The target is a bacterial methylated-DNA-[protein]-cysteine S-methyltransferase DNA binding domain-containing protein.

Target sequence: MELTVEKKLKIDEIVVSIKWGEITQFGDIAEMVWGKRYCGSVVGKYLFSQRGREDYPWWRVVNRDNHPVASIEALSRLENEGHKMRNGRIVKEK

Starting nanobody, numbered sequentially along the chain: EVQLVESGGGVVQPGGSLRLSCVASRIDFSKSSFAWYRQTPGNQRDWLATIFQSDLIFYADSVKGRFTVSRDNAKNTVYLQMNSLRPEDTALYYCRDHSWSYWGQGTLVTVSS

Co-folded model of the target and the binder:
């Protein structure tokens, strides 16, 4: 599935709205952009390309199993935001 | 644990209105984002709308212009105002915590003439 400029802008709007201490799943973004969850890999590929972007919290978007996007940097940023990790996965707060 | 309780469902005629409520507890409500879904028998839950902590709101095309989401942080409540209801809006309506996918048990809306 290809990303139009309109879709990229919508993904960006969603991602910048994820605040400190929040997370969003790739499938949730796909659902908000296309109405269906199964385009989550397209979101992931796009966010991977945006990793160097300032003030863009790509690391707050995680896998269905609460894994980060896939880097030591993402894990470190999430830990700095107060998330607890177990076996490379974010533990839900009580 | 996080608890979400939907209410406000009922029977209404086509063209009518209903306001659903979702009361959240054991959650930092003002720092949380929420979504509304609905489900008909034999089908997957359909996403309707998401309201972020920032009050930014996204709607599914099928309900845009007819449904409105809002929140009241003082009451730990998310609302779904449904106007111009149609028979195809008949469903079980759920609210969901966006980040952690906690779900309520749902409230039934029936639109029939």
């Amino acid at each position: 599935m290809e990303l139009t400029v309109e879709k990229k802008l919508k993904i960006d709007e969603i991602v910048v709205s994820i605040k400190w201490g929040e997370i969003t799943q790739f499938g949730d973004i796909a659902e908000m952009v296309w109405g269906k969850r199964y385009c989550g890999s397209v979101v992931g590929k796009y966010l991977f390309s945006q990793r160097g972007r300032e003030d863009y919290p790509w690391w707050r978007v995680v896998n269905r199993d609460n894994h980060p996007v896939a880097s030591i940097e993402a894990l470190s940023r999430l830990e700095n935001e107060g998330h607890k990790m177990r076996n490379g996965r974010i533990v839900k707060e009580k | 644990e996080v608890q979400l309780v939907e209410s406000g469902g009922g029977v209404v005629q086509p063209g009518g209105s209903l306001r659903l409520s979702c009361v959240a507890s054991r959650i930092d409500f003002s720092k949380s984002s929420f979504a509304w879904y609905r489900q008909t028998p034999g089908n997957q839950r359909d996403w309707l709308a998401t309201i972020f902590q920032s009050d930014l709101i996204f709607y599914a095309d099928s309900v845009k212009g007819r449904f409105t989401v809002s929140r009241d942080n003082a009451k730990n409540t998310v609302y779904l105002q449904m106007n111009s209801l149609r028979p195809e809006d008949t469903a079980l309506y759920y609210c969901r915590d966006h980040s952690w996918s906690y779900w309520g048990q749902g409230t039934l809306v029936t639109v029939s003439s």

All structures and binding outcomes here are computed predictions, and none has been measured.

The first trial is F58P + R96T. The variant is predicted to bind far worse, and it has no reliable placement on the target. In the starting design, Phe58 in CDR2 rests against the target's Lys10, Glu13, Ile14 and Met32, while Arg96 in CDR3 forms a salt bridge with the target's Asp28. Proline may distort the backbone, and threonine has no charge to offer, so either swap could be responsible.

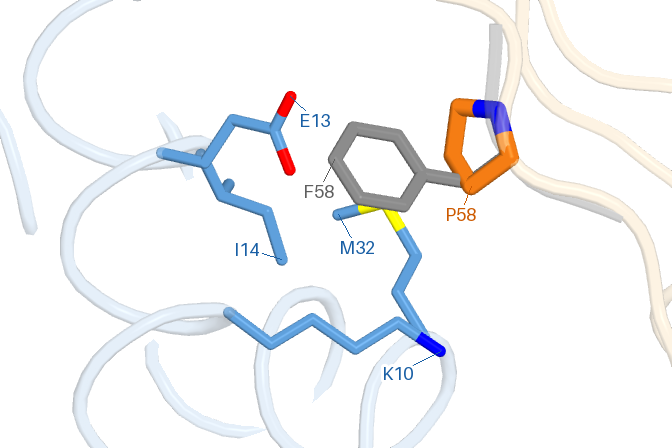
F58P, with the variant laid onto the earlier design's pose, the old side chain in gray, the new one in orange and the target's Lys10, Glu13, Ile14 and Met32 in blue. Only one of the repeated predictions is pictured each time, with dashes for its possible hydrogen bonds; some don't hold up in repeat predictions, and the text doesn't count them.

Next comes S54G in CDR2, and computed binding goes up. Ser54 only grazes the target's Ser17 and Lys19, and glycine makes no lasting contact, so no new interaction explains the gain. The loop may settle more comfortably without the serine hydroxyl. This variant becomes the parent, the design on which further swaps are made.

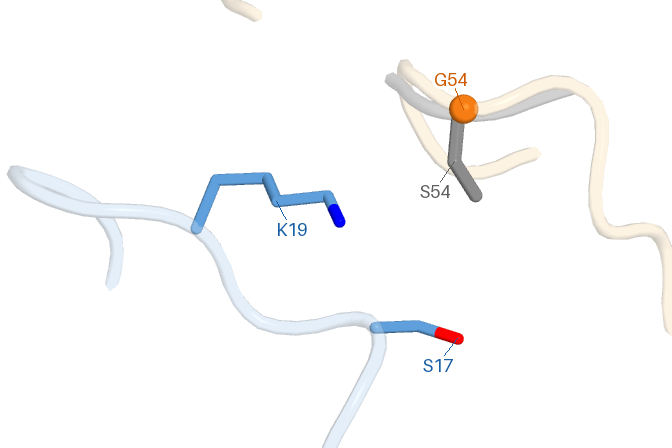
S54G beside the target's Ser17 and Lys19.

T50P + F58Y + H98A is expected to hurt badly, leaving the binding arrangement uncertain. In the parent, Thr50 in CDR2 leans on the target's Met32, and Phe58 on its Glu13 and Ile14. His98 in CDR3 hydrogen-bonds to the target's Thr24 and lies against its Asp28. Alanine cannot make that bond, and proline may disrupt the strand around position 50, but the effects can't be separated here.

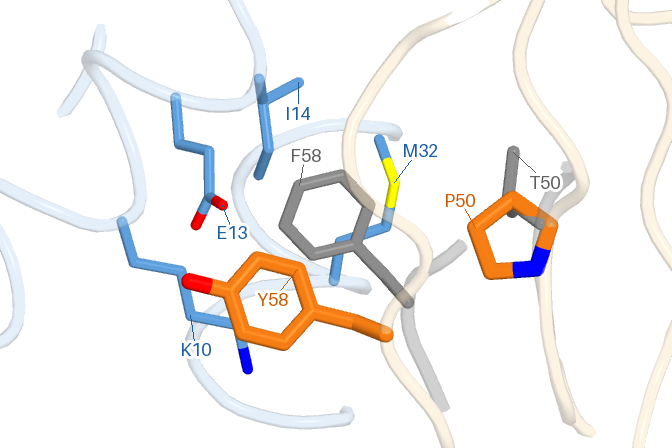
F58Y and T50P, with the variant laid onto the earlier design's pose, near the target's Lys10, Glu13, Ile14 and Met32.

With T50Y + H98K, computed binding drops steeply, and again no convincing complex emerges. Tyrosine may be too bulky for the space Thr50 fills beside the target's Met32. Lysine might seem a good partner for the target's Asp28, but its flexible chain is a poor copy of the histidine ring that bonds to nearby Thr24.

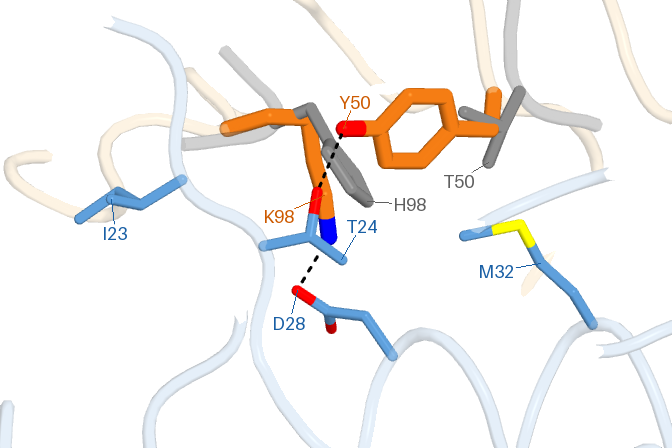
H98K and T50Y with the target's Ile23, Thr24, Asp28 and Met32.

The pair F52G + R96Q is predicted to bind much worse, with no dependable docking position. Phe52 in CDR2 normally covers the target's Ser17 and Met32, and glycine would leave that surface bare. Glutamine can form hydrogen bonds, but it cannot replace the salt bridge from Arg96 to the target's Asp28. Either loss could matter.

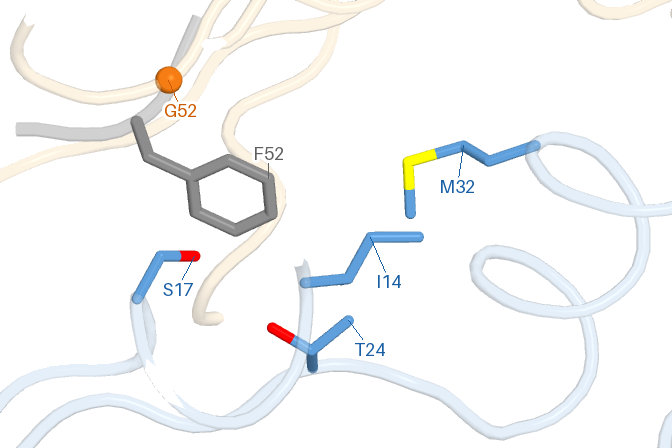
F52G among the target's Ile14, Ser17, Thr24 and Met32.

H98L is tried alone, and computed binding goes down. Leucine gives up the hydrogen bond to the target's Thr24 and only brushes its Asp28. The binder's Ser101 picks up a hydrogen bond to the target's Gln25, apparently too little to compensate. This polar spot seems to suit a ring that can both fill space and hydrogen-bond.

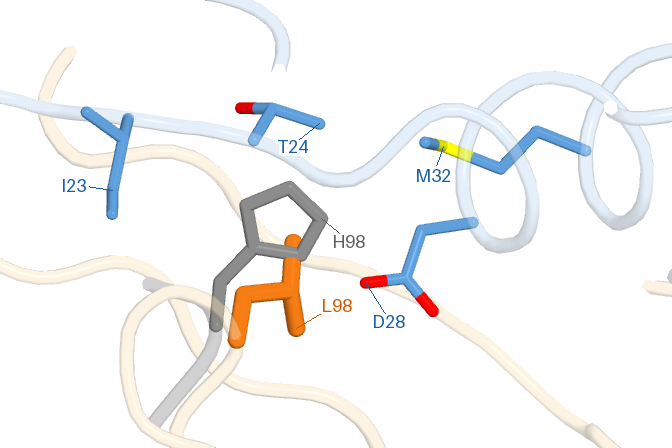
H98L with the target's Ile23, Thr24, Asp28 and Met32.

S32D + L56Y + S99D is expected to hurt a great deal. In CDR2, Tyr56 trades leucine's contact with the target's Glu13 for contacts with its Ser17 and Lys19, including a hydrogen bond to the lysine. In CDR3, Asp99 still touches the target's Ile23 but loses serine's hydrogen bond to that residue's backbone. Asp32 in CDR1 hardly meets the target's Glu22, though it brings a like charge nearby.

The neighbors shift too. The binder's Ser33 loses its backbone bond to that glutamate, Gln53 bonds to it through backbone instead of side chain, and Phe52 leaves the target's Ser17. Disturbed hydrogen bonding is a plausible cause, though no single swap can be blamed.

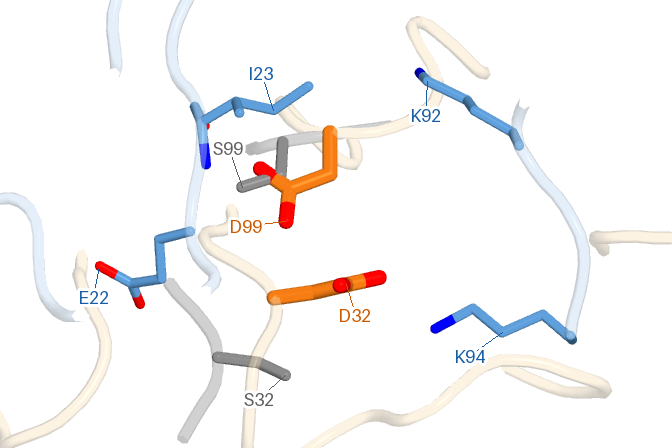
S99D and S32D near the target's Glu22, Ile23, Lys92 and Lys94.

F52Y adds just a hydroxyl, and the variant is predicted to bind worse. Where phenylalanine sits firmly against the target's Ser17 and Met32, tyrosine makes only glancing contacts. The binder's Leu56 gains contact with that serine, but hydrogen bonds disappear between the Ser33 backbone and the target's Glu22, and between His98 and the target's Thr24. The site probably has little room for a polar tip on the ring.

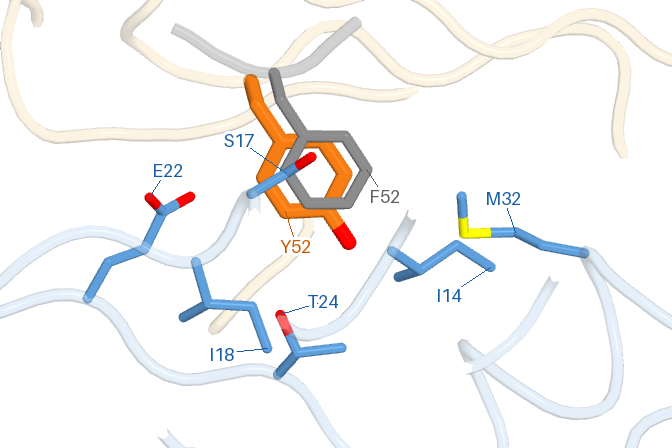
F52Y surrounded by the target's Ile14, Ser17, Ile18, Glu22, Thr24 and Met32.

After S33A in CDR1, computed binding falls sharply and the nanobody's position becomes unreliable. Ser33 holds the target's Glu22 through both its backbone and its side chain. Alanine removes only the hydroxyl, which suggests that this small hydrogen-bond donor is an important anchor against the carboxylate.

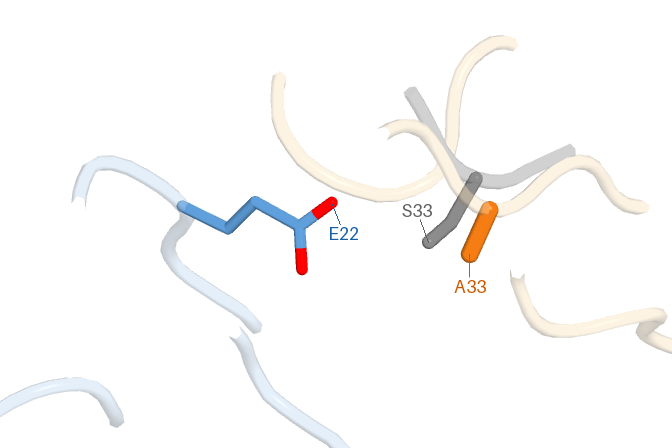
S33A next to the target's Glu22.

One position earlier, S32G is expected to hurt. Serine and glycine both have only faint contact with the target's Glu22, yet the binder's Gln53 loses its hydrogen bond to that residue. The effect looks indirect: a more flexible CDR1 may support the neighboring loop less well.

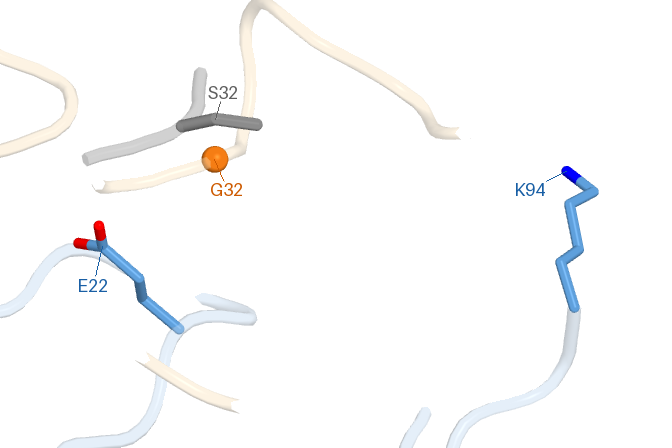
S32G near the target's Glu22 and Lys94.

Computed binding goes down with I27L + Q53F. Position 27 in CDR1 stays clear of the target with either side chain. In CDR2, Gln53 lies along the target's Lys19 and hydrogen-bonds to its Glu22, whereas phenylalanine touches both without bonding. The binder also loses the Ser33 backbone bond and the contacts of Thr50 with the target's Met32 and Phe52 with its Ser17. The missing donor may matter, but an internal effect of Leu27 can't be excluded.

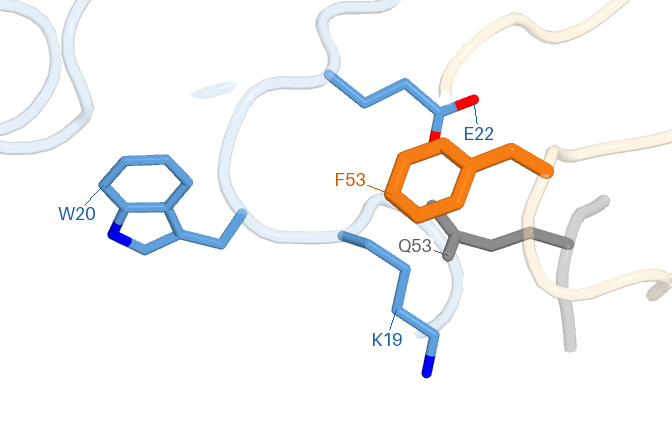
Q53F with the target's Lys19, Trp20 and Glu22.

The CDR3 swap W100I is predicted to bind far worse. Tryptophan spreads across the target's Ile23, Ile90, Val91 and Lys92, while isoleucine keeps no stable contact. The binder's Arg96 and Ser99 find new hydrogen bonds to the target's Gln25 and Asn66, respectively, but His98 loses its bond to the target's Thr24 and Ser99 its bond to the Ile23 backbone. Being hydrophobic is apparently not enough here, and the patch seems to need a broad side chain with reach.

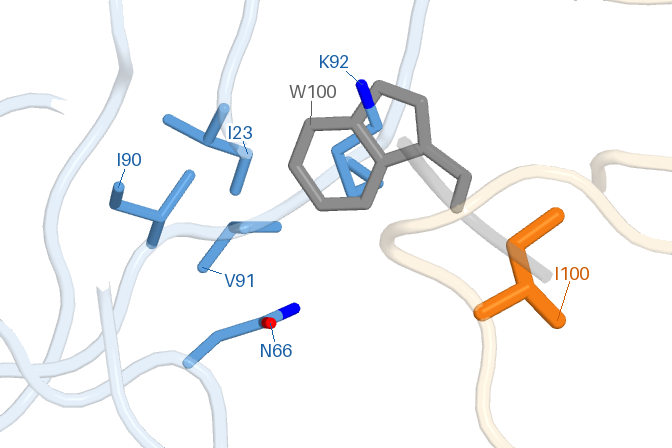
W100I facing the target's Ile23, Asn66, Ile90, Val91 and Lys92.

S32E + F58N + W100V is expected to hurt. Glu32 gains a salt bridge to the target's Lys92, and Asn58 exchanges phenylalanine's contacts for a hydrogen bond to the target's Lys10 and a contact with its Met32. However, Val100 falls away from the tryptophan's patch, as isoleucine did, and the bonds to the target's Glu22 are rearranged, with the Ser33 backbone letting go. The new polar contacts seem unable to cover these losses.

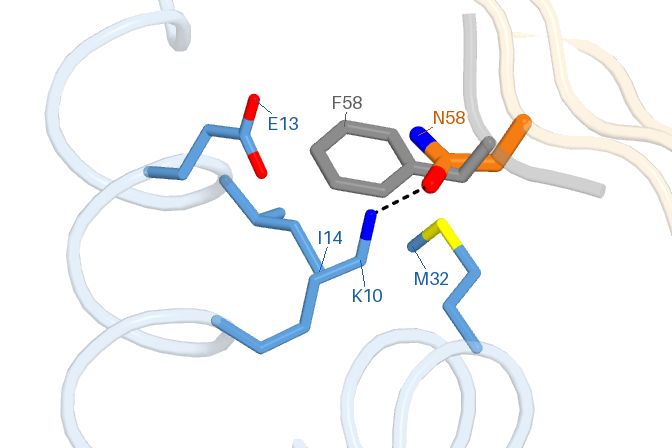
F58N beside the target's Lys10, Glu13, Ile14 and Met32.

With Q53S alone, the design is predicted to bind worse. Serine still hydrogen-bonds to the target's Glu22, but it no longer lies against Lys19 as glutamine does. The Ser33 backbone bond and the bond from His98 to the target's Thr24 vanish as well. In this parent, glutamine's length may help steady the interface.

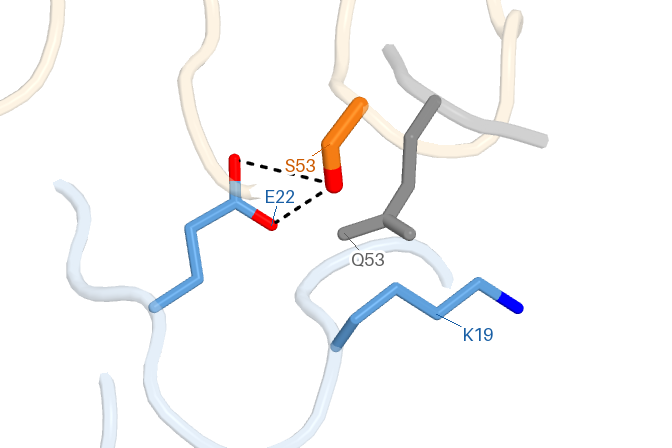
Q53S with the target's Lys19 and Glu22.

K31N + R96H sends computed binding far down, and no trustworthy complex is found. Lys31 in CDR1 only skims the target's Glu22, so suspicion falls more on Arg96: histidine is shorter and usually neutral, a poor substitute in the salt bridge to the target's Asp28. Threonine and glutamine at position 96 accompanied similar collapses, though each also came with another swap.

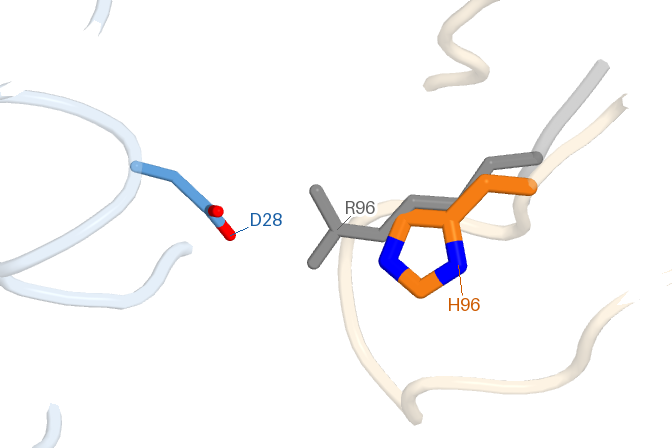
R96H near the target's Asp28.

F58Y returns by itself, and computed binding goes down. Tyrosine keeps contact with the target's Ile14, reaches its Lys10 and Met32, and hydrogen-bonds to its Glu13. The binder's Trp100 also adds a contact with the target's His83. The contacts don't explain the decline, and they show that a busier interface need not be predicted to bind better.

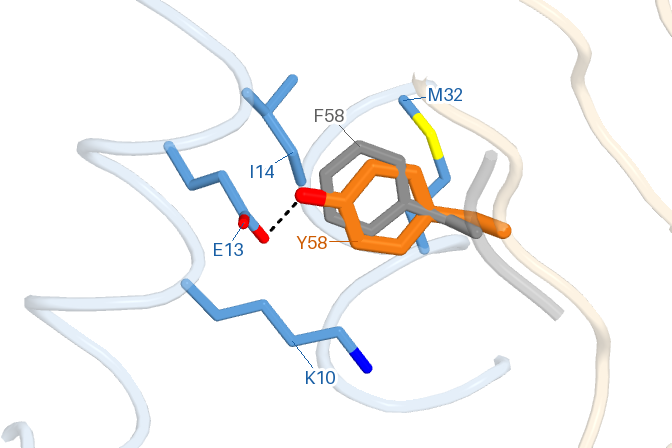
F58Y against the target's Lys10, Glu13, Ile14 and Met32.

The combination Q53V + F58H + W100F is expected to hurt. Phe100 preserves the tryptophan's contacts and adds the target's Asn66, while His58 retains the old ring's contacts, adds the target's Met32 and hydrogen-bonds to its Ser17. Val53, though, touches the target's Glu22 without bonding and leaves its Lys19. The Ser33 backbone bond and Thr50's contact with the target's Met32 also go. Weaker bonding around the glutamate may be the cost, but the swaps are not tested separately.

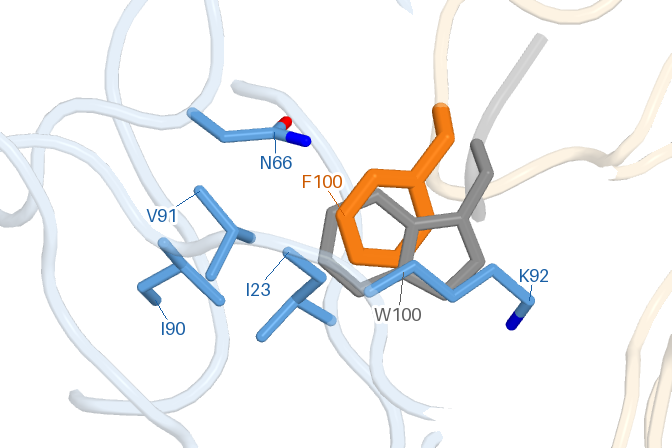
W100F with the target's Ile23, Asn66, Ile90, Val91 and Lys92.

For K31R + F58V, computed binding goes up. Arg31 makes only light contact with the target's Trp20 and Glu22. Val58 rests on the target's Met32 instead of Glu13 and Ile14, and the neighboring Leu56 now reaches the target's Ile14 and Ser17. The framework's Tyr37 lies less closely against the target's Glu31. A compact nonpolar residue at 58 may let CDR2 fit better, although Arg31 could also contribute. Both swaps pass into the new parent.

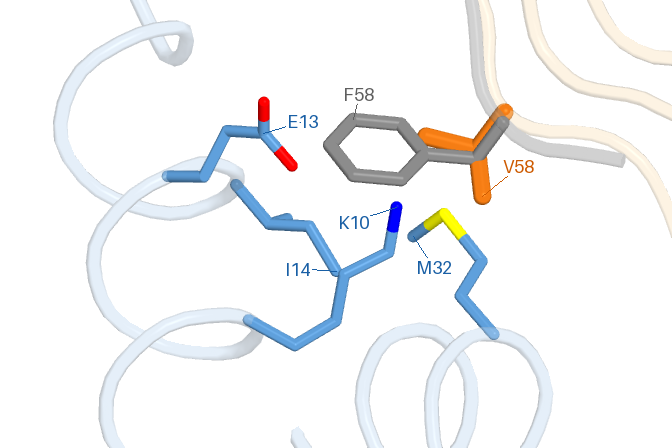
F58V near the target's Lys10, Glu13, Ile14 and Met32.

Q53S + G54A + S101R is predicted to bind better, and all three swaps are kept. In CDR3, Ser101 scarcely reaches the target's Gln25, whereas arginine lies along it and forms a salt bridge with Asp28, despite the like charge of the target's Arg37 nearby. Ser53 keeps the hydrogen bond to the target's Glu22 but gives up Lys19, and Ala54 now rests against the target's Ser17 and Lys19. Since Q53S alone lowered computed binding in the earlier parent, alanine may be filling in for the lost contact, or the new salt bridge may outweigh the cost.

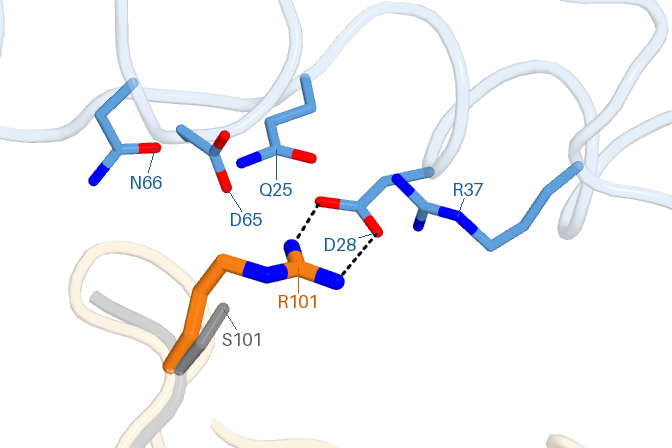
S101R among the target's Gln25, Asp28, Arg37, Asp65 and Asn66.

This is the best design of the run, carrying K31R + Q53S + G54A + F58V + S101R relative to the start. It is predicted to bind far better than the starting nanobody, with a confidently modelled interface.

Final sequence: EVQLVESGGGVVQPGGSLRLSCVASRIDFSRSSFAWYRQTPGNQRDWLATIFSADLIVYADSVKGRFTVSRDNAKNTVYLQMNSLRPEDTALYYCRDHSWRYWGQGTLVTVSS

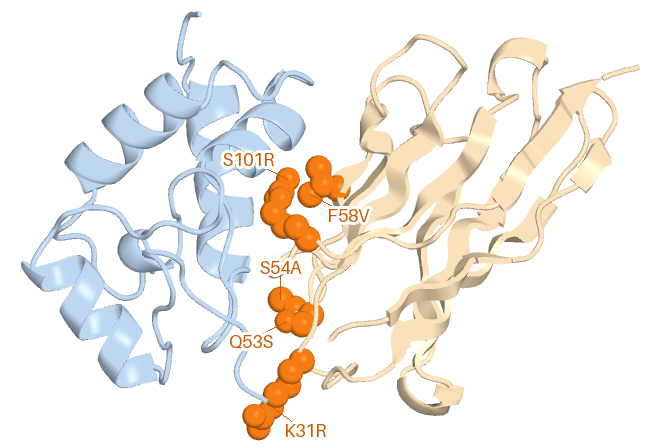
The whole final complex, with the target in pale blue, the binder in pale orange and the side chains that differ from the start as orange spheres.

The predictions favor a binder that meets this target's acidic residues with well-placed polar partners. The target's Glu22 takes hydrogen bonds from Ser33 and a polar residue at 53, with the Ser33 hydroxyl looking especially important. Its Asp28 pairs with arginines at 96 and 101, even with its own Arg37 close by. His98 and Ser99 supply hydrogen bonds to the target's Thr24 and Ile23 backbone.

The nonpolar surfaces call for the right shapes. The patch around the target's Ile23 and Ile90 favors a broad aromatic at 100, with tryptophan the best supported. Around its Ile14, Ser17 and Met32, the favored arrangement has Thr50, Phe52, a small residue without a hydroxyl at 54, Leu56 and Val58. The framework backs this up, with Trp47 against the target's Glu31 and Met32 and Tyr37 bonding to that glutamate.

The predictions argue against removing hydrogen-bonding groups at 33 or 98, putting glycine at 32, using tyrosine at 52 or 58, and shrinking position 100 to a branched aliphatic. Replacing Arg96 or Thr50 and putting a nonpolar residue at 53 also look risky, although that evidence comes only from combined swaps.